# Mutating a nanobody against a helix-turn-helix domain

The target is a helix-turn-helix (HTH) domain from Enterocloster clostridioformis: MQKRQYKILKLLYRSDGFVTVERLAADVQCSLKTIRNDLKQLGSFLEEHGLGKIVSKSNKGVCLMKGKDWDAAKQDIQKAS

The starting binder is a nanobody (VHH): EVQLVESGGGLVQPGGSLRLSCAASGVTSRPIIMGWFRQAPGKGREFVATHDSIDGIVRTNYADSVKGRFTISRDNAGNSVYLQMNSLRAEDTAVYYCLFVGPDERRGGRLAAYWGQGTQVTVSS

Predicted starting complex, target first:
Amino acid sequence: MQKRQYKILKLLYRSDGFVTVERLAADVQCSLKTIRNDLKQLGSFLEEHGLGKIVSKSNKGVCLMKGKDWDAAKQDIQKAS
Amino acid sequence: EVQLVESGGGLVQPGGSLRLSCAASGVTSRPIIMGWFRQAPGKGREFVATHDSIDGIVRTNYADSVKGRFTISRDNAGNSVYLQMNSLRAEDTAVYYCLFVGPDERRGGRLAAYWGQGTQVTVSS
């Protein structure tokens, strides 16, 4: 994972919810295409090792969901809404 | 080359305790995630606990099935991670694997994951 992809991981880790791809691109200072490619590669790495998922939702952006507590986090979000 | 060695597994009665250790060698950069996973016979690998130290933020995460019974900790001076397992149950029987994730200077600073060979934990009366 390149320095840029690690910076993206840090930004997602600090965020407790969804972050727009535009916000990530601005913070990392790269194109939307580059951010989307980086998110795909980062997501594959996390899923391959059971560390989490990057979840995308239209209108909200992306969110880091960790490990096998994905269902528990999903239920907590549903409760709060 | 990063190598992880788990120890501390064994046979224990229900309600008993074990402490697992995992030591890493060949680490080129401080790991950002250290953790434990387990795999029971005929099942997929299951998350147990992680100790995350990312961007100066430290968080511990536990599977619901082990919260309150297991505690993950990390050696501040070294590349070791521990799992204190209390109040063990039959369903905790599995091979336990440790995980290190961090930048690897030998791979140009890319984030890499390293897995141990596993240590057997058996909880039986």
């Amino acid at each position: 994972m390149q320095k840029r992809q690690y910076k993206i991981l840090k930004l997602l880790y600090r965020s407790d919810g969804f972050v727009t791809v535009e916000r990530l691109a601005a913070d990392v200072q790269c194109s939307l295409k580059t951010i989307r490619n980086d998110l795909k590669q980062l997501g594959s790495f996390l899923e391959e090792h059971g560390l989490g998922k990057i979840v995308s939702k239209s209108n909200k952006g992306v969110c880091l969901m960790k490990g096998k507590d994905w269902d528990a986090a999903k239920q907590d979000i549903q409760k709060a809404s | 080359e990063v190598q992880l060695v788990e120890s501390g597994g064994g046979l224990v009665q229900p309600g008993g305790s074990l402490r697992l250790s995992c030591a890493a060698s060949g680490v080129t950069s401080r790991p950002i995630i250290m953790g434990w996973f387990r795999q029971a016979p005929g099942k997929g690998r299951e998350f147990v606990a992680t100790h995350d130290s990312i961007d100066g933020i430290v968080r511990t995460n536990y599977a619901d099935s082990v919260k309150g019974r297991f505690t993950i900790s990390r050696d501040n001076a070294g590349n070791s991670v521990y799992l204190q397992m209390n109040s063990l149950r039959a369903e905790d029987t599995a091979v336990y694997y440790c995980l290190f994730v961090g930048p690897d200077e030998r791979r140009g600073g890319r984030l890499a994951a390293y897995w141990g060979q596993g240590t057997q934990v058996t909880v039986s009366s």

The site includes the target's helical residues Tyr6, Lys10, Tyr13, Arg14, Phe45 and His49, and its loop residues Gly50, Leu51 and Lys66. Numbering is sequential along each chain, not by an antibody scheme.

All structures and mutation effects here are computed predictions, not measurements. Each trial mutates the best binder so far, called the parent sequence, and is compared with it.

## Trial 1: I32V/A112Q

Binder Ile32 (CDR1) rests against target Tyr6, and Ala112 (CDR3) grazes target Phe45. Does I32V/A112Q affect binding?

Result: It doesn't appear to in the prediction, so the parent sequence stays. Val32 still meets Tyr6 and Gln112 only brushes Phe45, which suggests both positions have some latitude. Binder Lys67 also comes near the like-charged target Lys68.

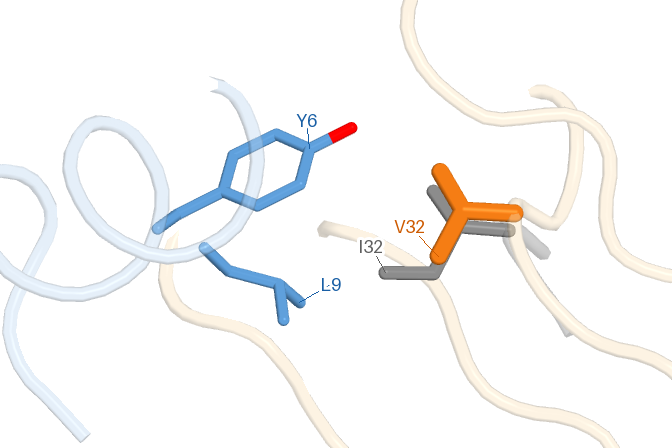
I32V near target Tyr6 and Leu9, with the old side chain gray, the new one orange and target residues blue. These views use one predicted model apiece and draw its polar contacts as dashes; the text goes by what most predictions agree on, which may be fewer bonds.

## Trial 2: A112Y

Would replacing Ala112, at the edge of target Phe45, with tyrosine help or hurt the interaction?

Result: Neither, by prediction, and the mutation is dropped. The ring hardly reaches Phe45, so it probably adds little. Binder Ile33 gains contact with target Leu51, while binder Trp115 stops packing against target His49.

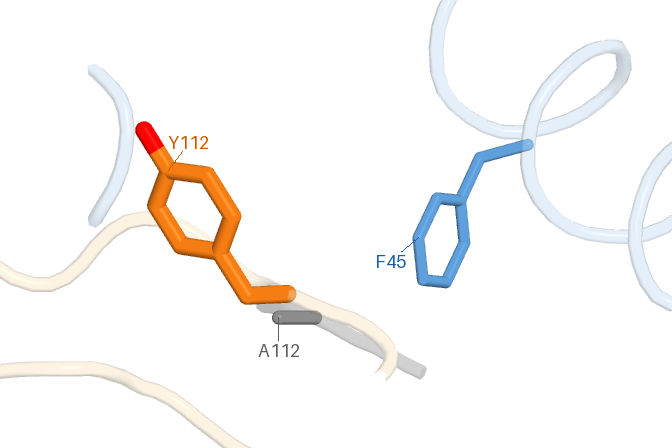
A112Y beside target Phe45.

## Trial 3: R110M

Arg110 in CDR3 lies against target Met1. Does R110M weaken the interaction, or does it hold up?

Result: The modelled interaction is essentially unaffected, and the parent sequence stands. Met110 only skims target Gln2, and binder Ile33 again meets target Leu51. The positive charge seems dispensable in this design.

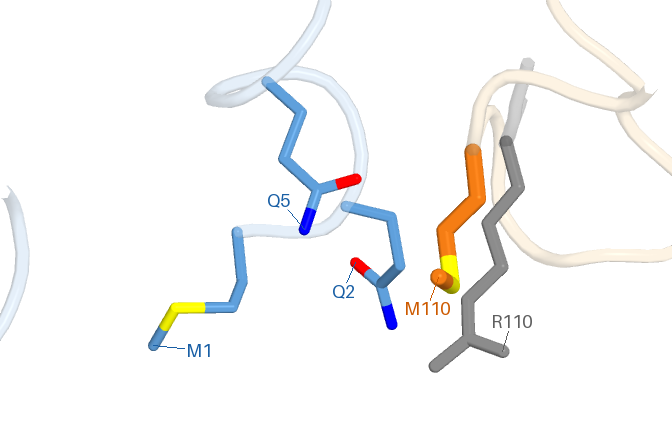
R110M near target Met1, Gln2 and Gln5.

## Trial 4: D52L/R59G/R110L

In CDR2, Asp52 hydrogen-bonds to target Tyr13 and forms a salt bridge with target Lys66. Arg59 bonds to the Tyr13 backbone, and both pack against that residue. Arg110 touches target Met1. Does D52L/R59G/R110L compromise or preserve recognition?

Result: Predicted recognition is compromised, and no reliable pose emerges. Leucine cannot make aspartate's polar bonds and glycine has no side chain to set against Tyr13, so either loss could be responsible.

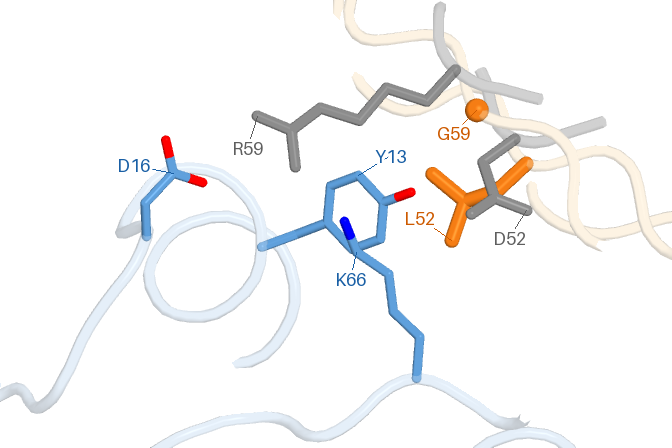
D52L/R59G near target Tyr13, Asp16 and Lys66.

## Trial 5: I54M/I57L/A113I

In CDR2, Ile54 contacts target Lys10 and Tyr13, and Ile57 contacts Arg14. Ala113 in CDR3 sits against target Phe45 and His49. What is the impact of I54M/I57L/A113I on binding strength?

Result: Predicted strength decreases sharply, and the binder cannot be placed with confidence. All three residues stay hydrophobic, so shape may be the problem. Isoleucine could crowd position 113, though no single mutation is isolated.

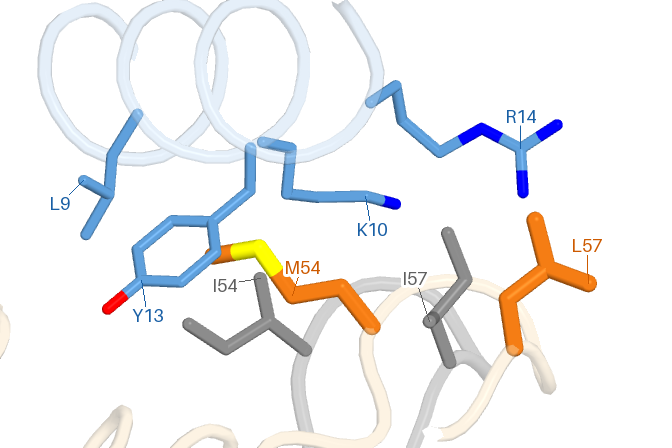
I54M/I57L near target Leu9, Lys10, Tyr13 and Arg14.

## Trial 6: D52F/V101R

Asp52 links target Tyr13 and Lys66, while Val101 in CDR3 leans on target Phe45. Is D52F/V101R predicted to improve on the parent sequence?

Result: No, it is a large step backward, with no dependable pose. Phenylalanine removes the salt-bridging charge and arginine brings a charge to a hydrophobic contact. Either might be enough.

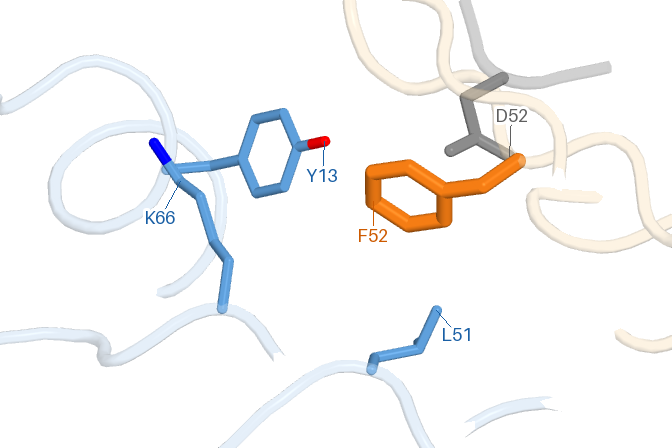
D52F near target Tyr13, Leu51 and Lys66.

## Trial 7: T50Q/L111W

Thr50 in CDR2 just reaches target Lys66, and Leu111 in CDR3 nestles against target Phe45. Does T50Q/L111W affect binding?

Result: It seems to: predicted binding weakens and the pose becomes uncertain. Tryptophan may be too bulky for leucine's place, although the longer glutamine could also interfere.

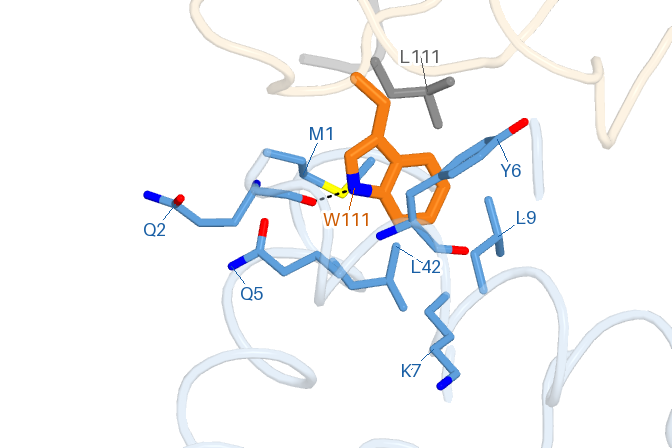
L111W among target residues including Gln5, Tyr6, Leu9 and Leu42.

## Trial 8: D52R/D55Q/I57V

Asp52 engages target Tyr13 and Lys66. Asp55 lies along target Lys10 and forms a salt bridge with Arg14, which Ile57 also touches. Would D52R/D55Q/I57V help or hurt?

Result: It is predicted to hurt badly, leaving no trustworthy pose. The loop loses two negative charges and gains a positive one opposite a basic surface, a plausible cause.

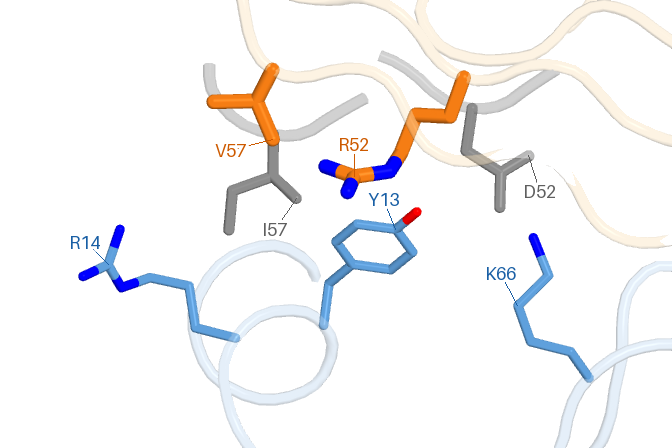
D52R/I57V laid onto the parent sequence's pose, near target Tyr13, Arg14 and Lys66.

## Trial 9: R59Y/P103V/E105A

Arg59 packs against target Tyr13 and bonds to its backbone. In CDR3, Pro103 touches target Tyr6, and Glu105 has no stable partner. Does R59Y/P103V/E105A weaken the interaction, or does it hold up?

Result: The predicted interaction tightens, and this becomes the parent sequence. Tyr59 keeps the Tyr13 packing without the hydrogen bond, Val103 still meets Tyr6, and Ala105 makes no lasting contact. An uncharged ring may suit Tyr13 and its basic neighbours, but the three mutations cannot be separated.

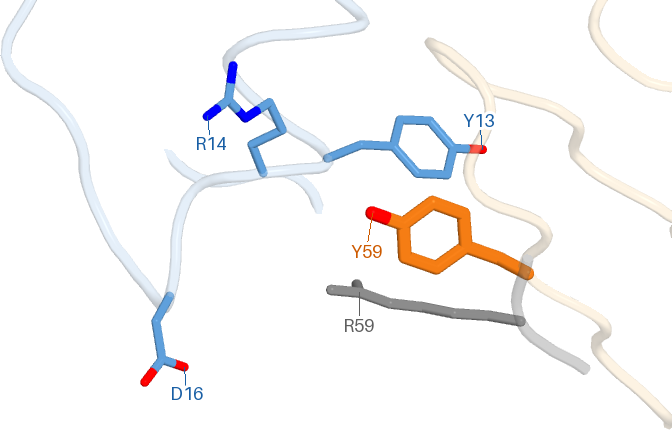
R59Y near target Tyr13, Arg14 and Asp16.

## Trial 10: A113G

Ala113 sits against target Phe45 and His49. Does removing its methyl group with A113G compromise or preserve recognition?

Result: Predicted recognition is about the same, so alanine stays. Gly113 barely reaches either residue, and binder Trp115 loses its hydrogen bond to His49. New contacts may compensate: binder Ile33 with target Leu51, and binder Leu99 with His49.

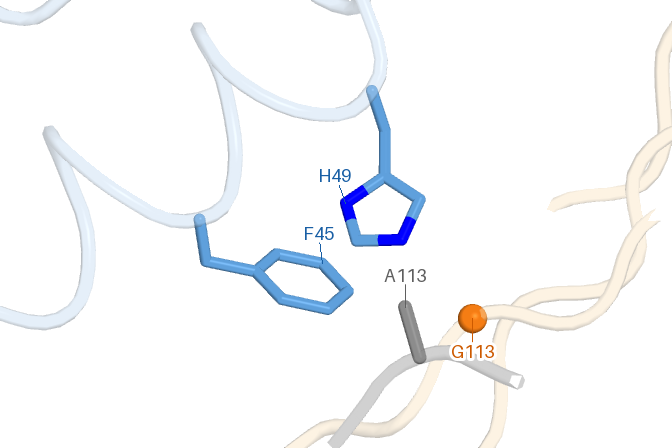
A113G beside target Phe45 and His49.

## Trial 11: I33P

Ile33 in CDR1 lightly touches target Tyr13 and Leu51. What is the impact of I33P on binding strength?

Result: Predicted strength falls steeply, and no convincing pose remains. Such light contacts hardly explain this. Proline restricts the backbone and lacks an amide hydrogen, so it may distort the end of CDR1.

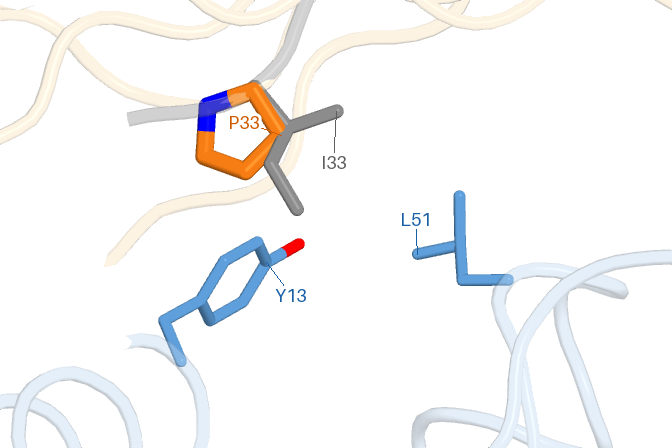
I33P laid onto the parent sequence's pose, near target Tyr13 and Leu51.

## Trial 12: L99Y

Leu99 in CDR3 packs against target Leu51. Is L99Y predicted to improve on the parent sequence?

Result: No, it is a step backward. Tyr99 still touches Leu51, but the pose shifts: binder Phe37 leaves target Gly50, and binder Trp115 loses its bond to target His49. The larger ring probably pushes these framework residues away from the target.

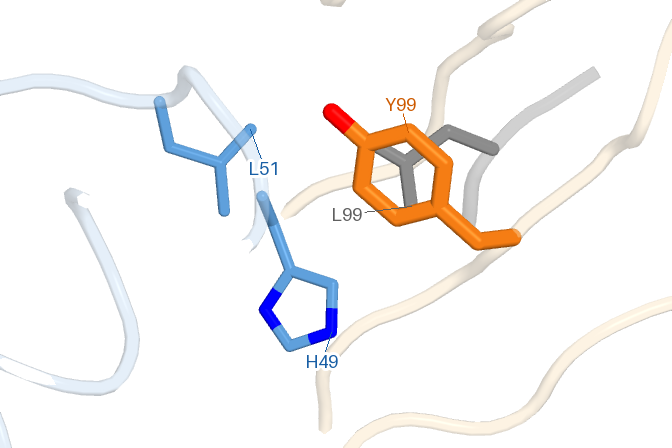
L99Y near target His49 and Leu51.

## Trial 13: I32D/D55Y/G108S

Ile32 rests on target Tyr6, Asp55 has a backbone hydrogen bond with Tyr6 and contacts target Lys10, and Gly108 in CDR3 skims target Gln2. Does I32D/D55Y/G108S affect binding?

Result: It seems to: modelled binding weakens. In a shifted pose, Asp32 forms a salt bridge with Lys10, and both it and binder Ile33 make backbone hydrogen bonds with Tyr6. However, Tyr55 and Ser108 have no steady contacts, and binder Asp52 loses target Tyr13 and Lys66. The new bonds apparently cannot make up for the lost CDR2 grip.

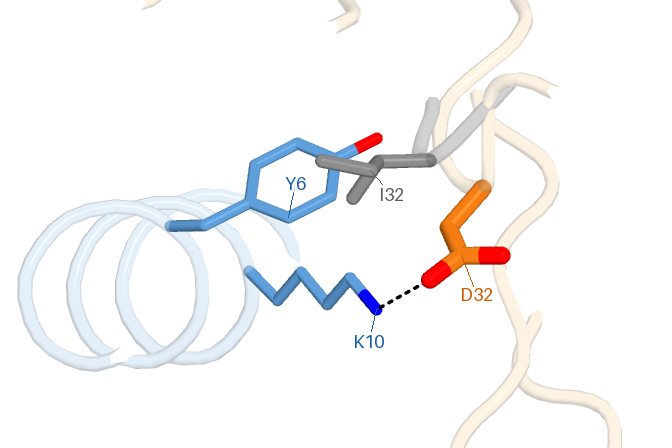
I32D near target Tyr6 and Lys10, with the old binder laid onto the new pose.

## Trial 14: G102W

Gly102 in CDR3 makes no consistent contact with the target. Would G102W help or hurt?

Result: It is predicted to help, and the variant becomes the parent sequence. Trp102 has no stable target contact either, so contacts don't explain the gain. Replacing a flexible glycine might steady the loop between Val101 and Val103.

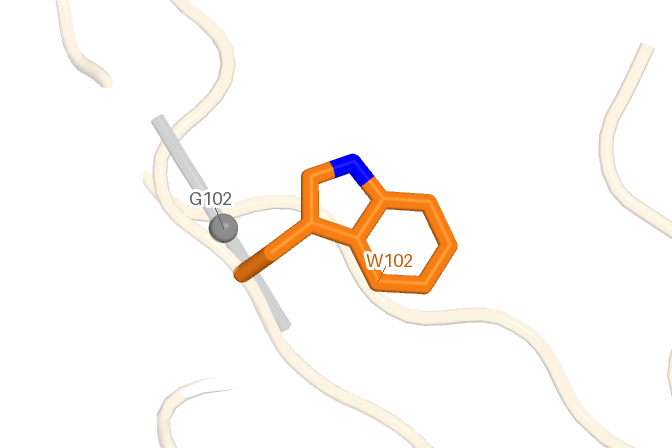
G102W, with no target residue close enough to draw.

## Trial 15: R30P/A112Y

Arg30 in CDR1 has no lasting target contact, and Ala112 grazes target Phe45. Does R30P/A112Y weaken the interaction, or does it hold up?

Result: The computed interaction tightens, and both mutations are carried forward. Pro30 has no steady contact and Tyr112 only brushes Phe45. Elsewhere, binder Ala105 meets target Lys3, and binder Gly108 forms backbone-to-backbone hydrogen bonds with target Arg4 and Gln5, suggesting that CDR3 settles differently. A112Y alone was neutral in an earlier background, so the gain could reflect Pro30, the pair or the changed surroundings.

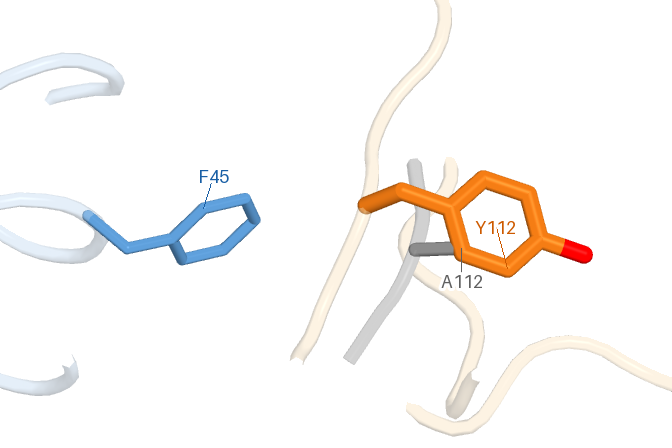
A112Y next to target Phe45.

## Trial 16: M34L

Met34 in CDR1 has no regular contact with the target. Does M34L compromise or preserve recognition?

Result: Predicted recognition is severely compromised. Leu34 makes no steady contact either, yet the binder loses the Asp52 salt bridge to target Lys66, the Ala105 contact with target Lys3 and the Gly108 bond to target Arg4. This position usually faces a nanobody's core, where a branched side chain could disturb the support for the loops.

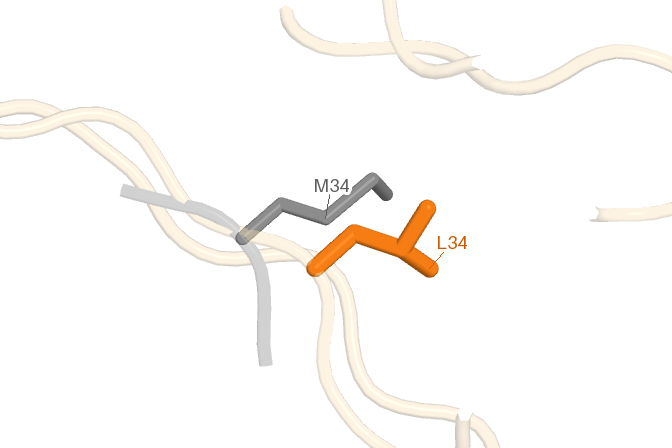
M34L, with no target residue close enough to draw.

## Trial 17: A113G

Ala113 still sits against target Phe45 and His49, now in a parent sequence carrying Pro30, Trp102 and Tyr112. What is the impact of A113G on binding strength here?

Result: Predicted strength decreases sharply, with no reliable pose. The same mutation was tolerated in trial 10, so its effect depends on the background. The remodelled CDR3 may rely more on alanine's packing or stiffer backbone.

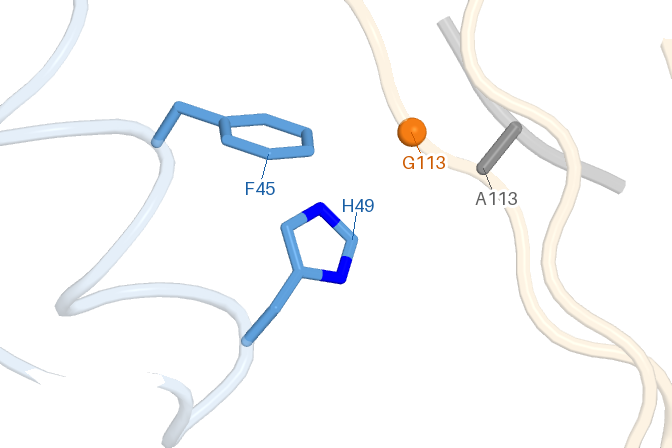
A113G near target Phe45 and His49.

## What does this target want from a binder?

The best design, from trial 15, carries R30P/R59Y/G102W/P103V/E105A/A112Y: EVQLVESGGGLVQPGGSLRLSCAASGVTSPPIIMGWFRQAPGKGREFVATHDSIDGIVYTNYADSVKGRFTISRDNAGNSVYLQMNSLRAEDTAVYYCLFVWVDARRGGRLYAYWGQGTQVTVSS

It is predicted to bind far better than the starting nanobody, with moderate confidence in the modelled interface.

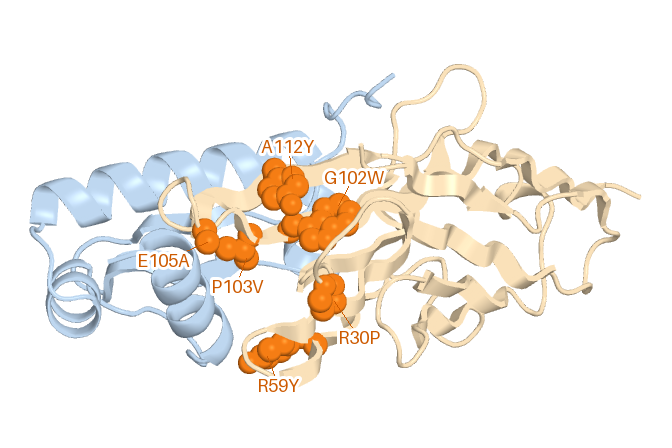
The final complex, with the target pale blue, the binder pale orange and side chains that differ from the start as orange spheres.

The predictions favor an acidic CDR2, with Asp52 facing target Tyr13 and Lys66, and Asp55 facing target Lys10 and Arg14. Binder Ile54 and Tyr59 add hydrophobic and aromatic packing around Tyr13. Every variant replacing either aspartate fares worse, though always alongside other mutations.

Elsewhere they favor modestly sized hydrophobic side chains: binder Ile32 and Val103 on target Tyr6, Leu99 on Leu51, and Val101, Leu111 and Ala113 around Phe45. The binder's framework contributes Phe37 against target Gly50 and Leu51, and Trp115 bonded to His49. Binder Gly108 offers its backbone to target Arg4 and Gln5.

Residues without steady contacts matter too, so the predictions favor keeping binder Met34 and Trp102. They argue against proline at 33, tyrosine at 99, glycine at 113 in the final background and, less certainly, extra bulk at 111 or 113 and a positive charge at 52 or 101.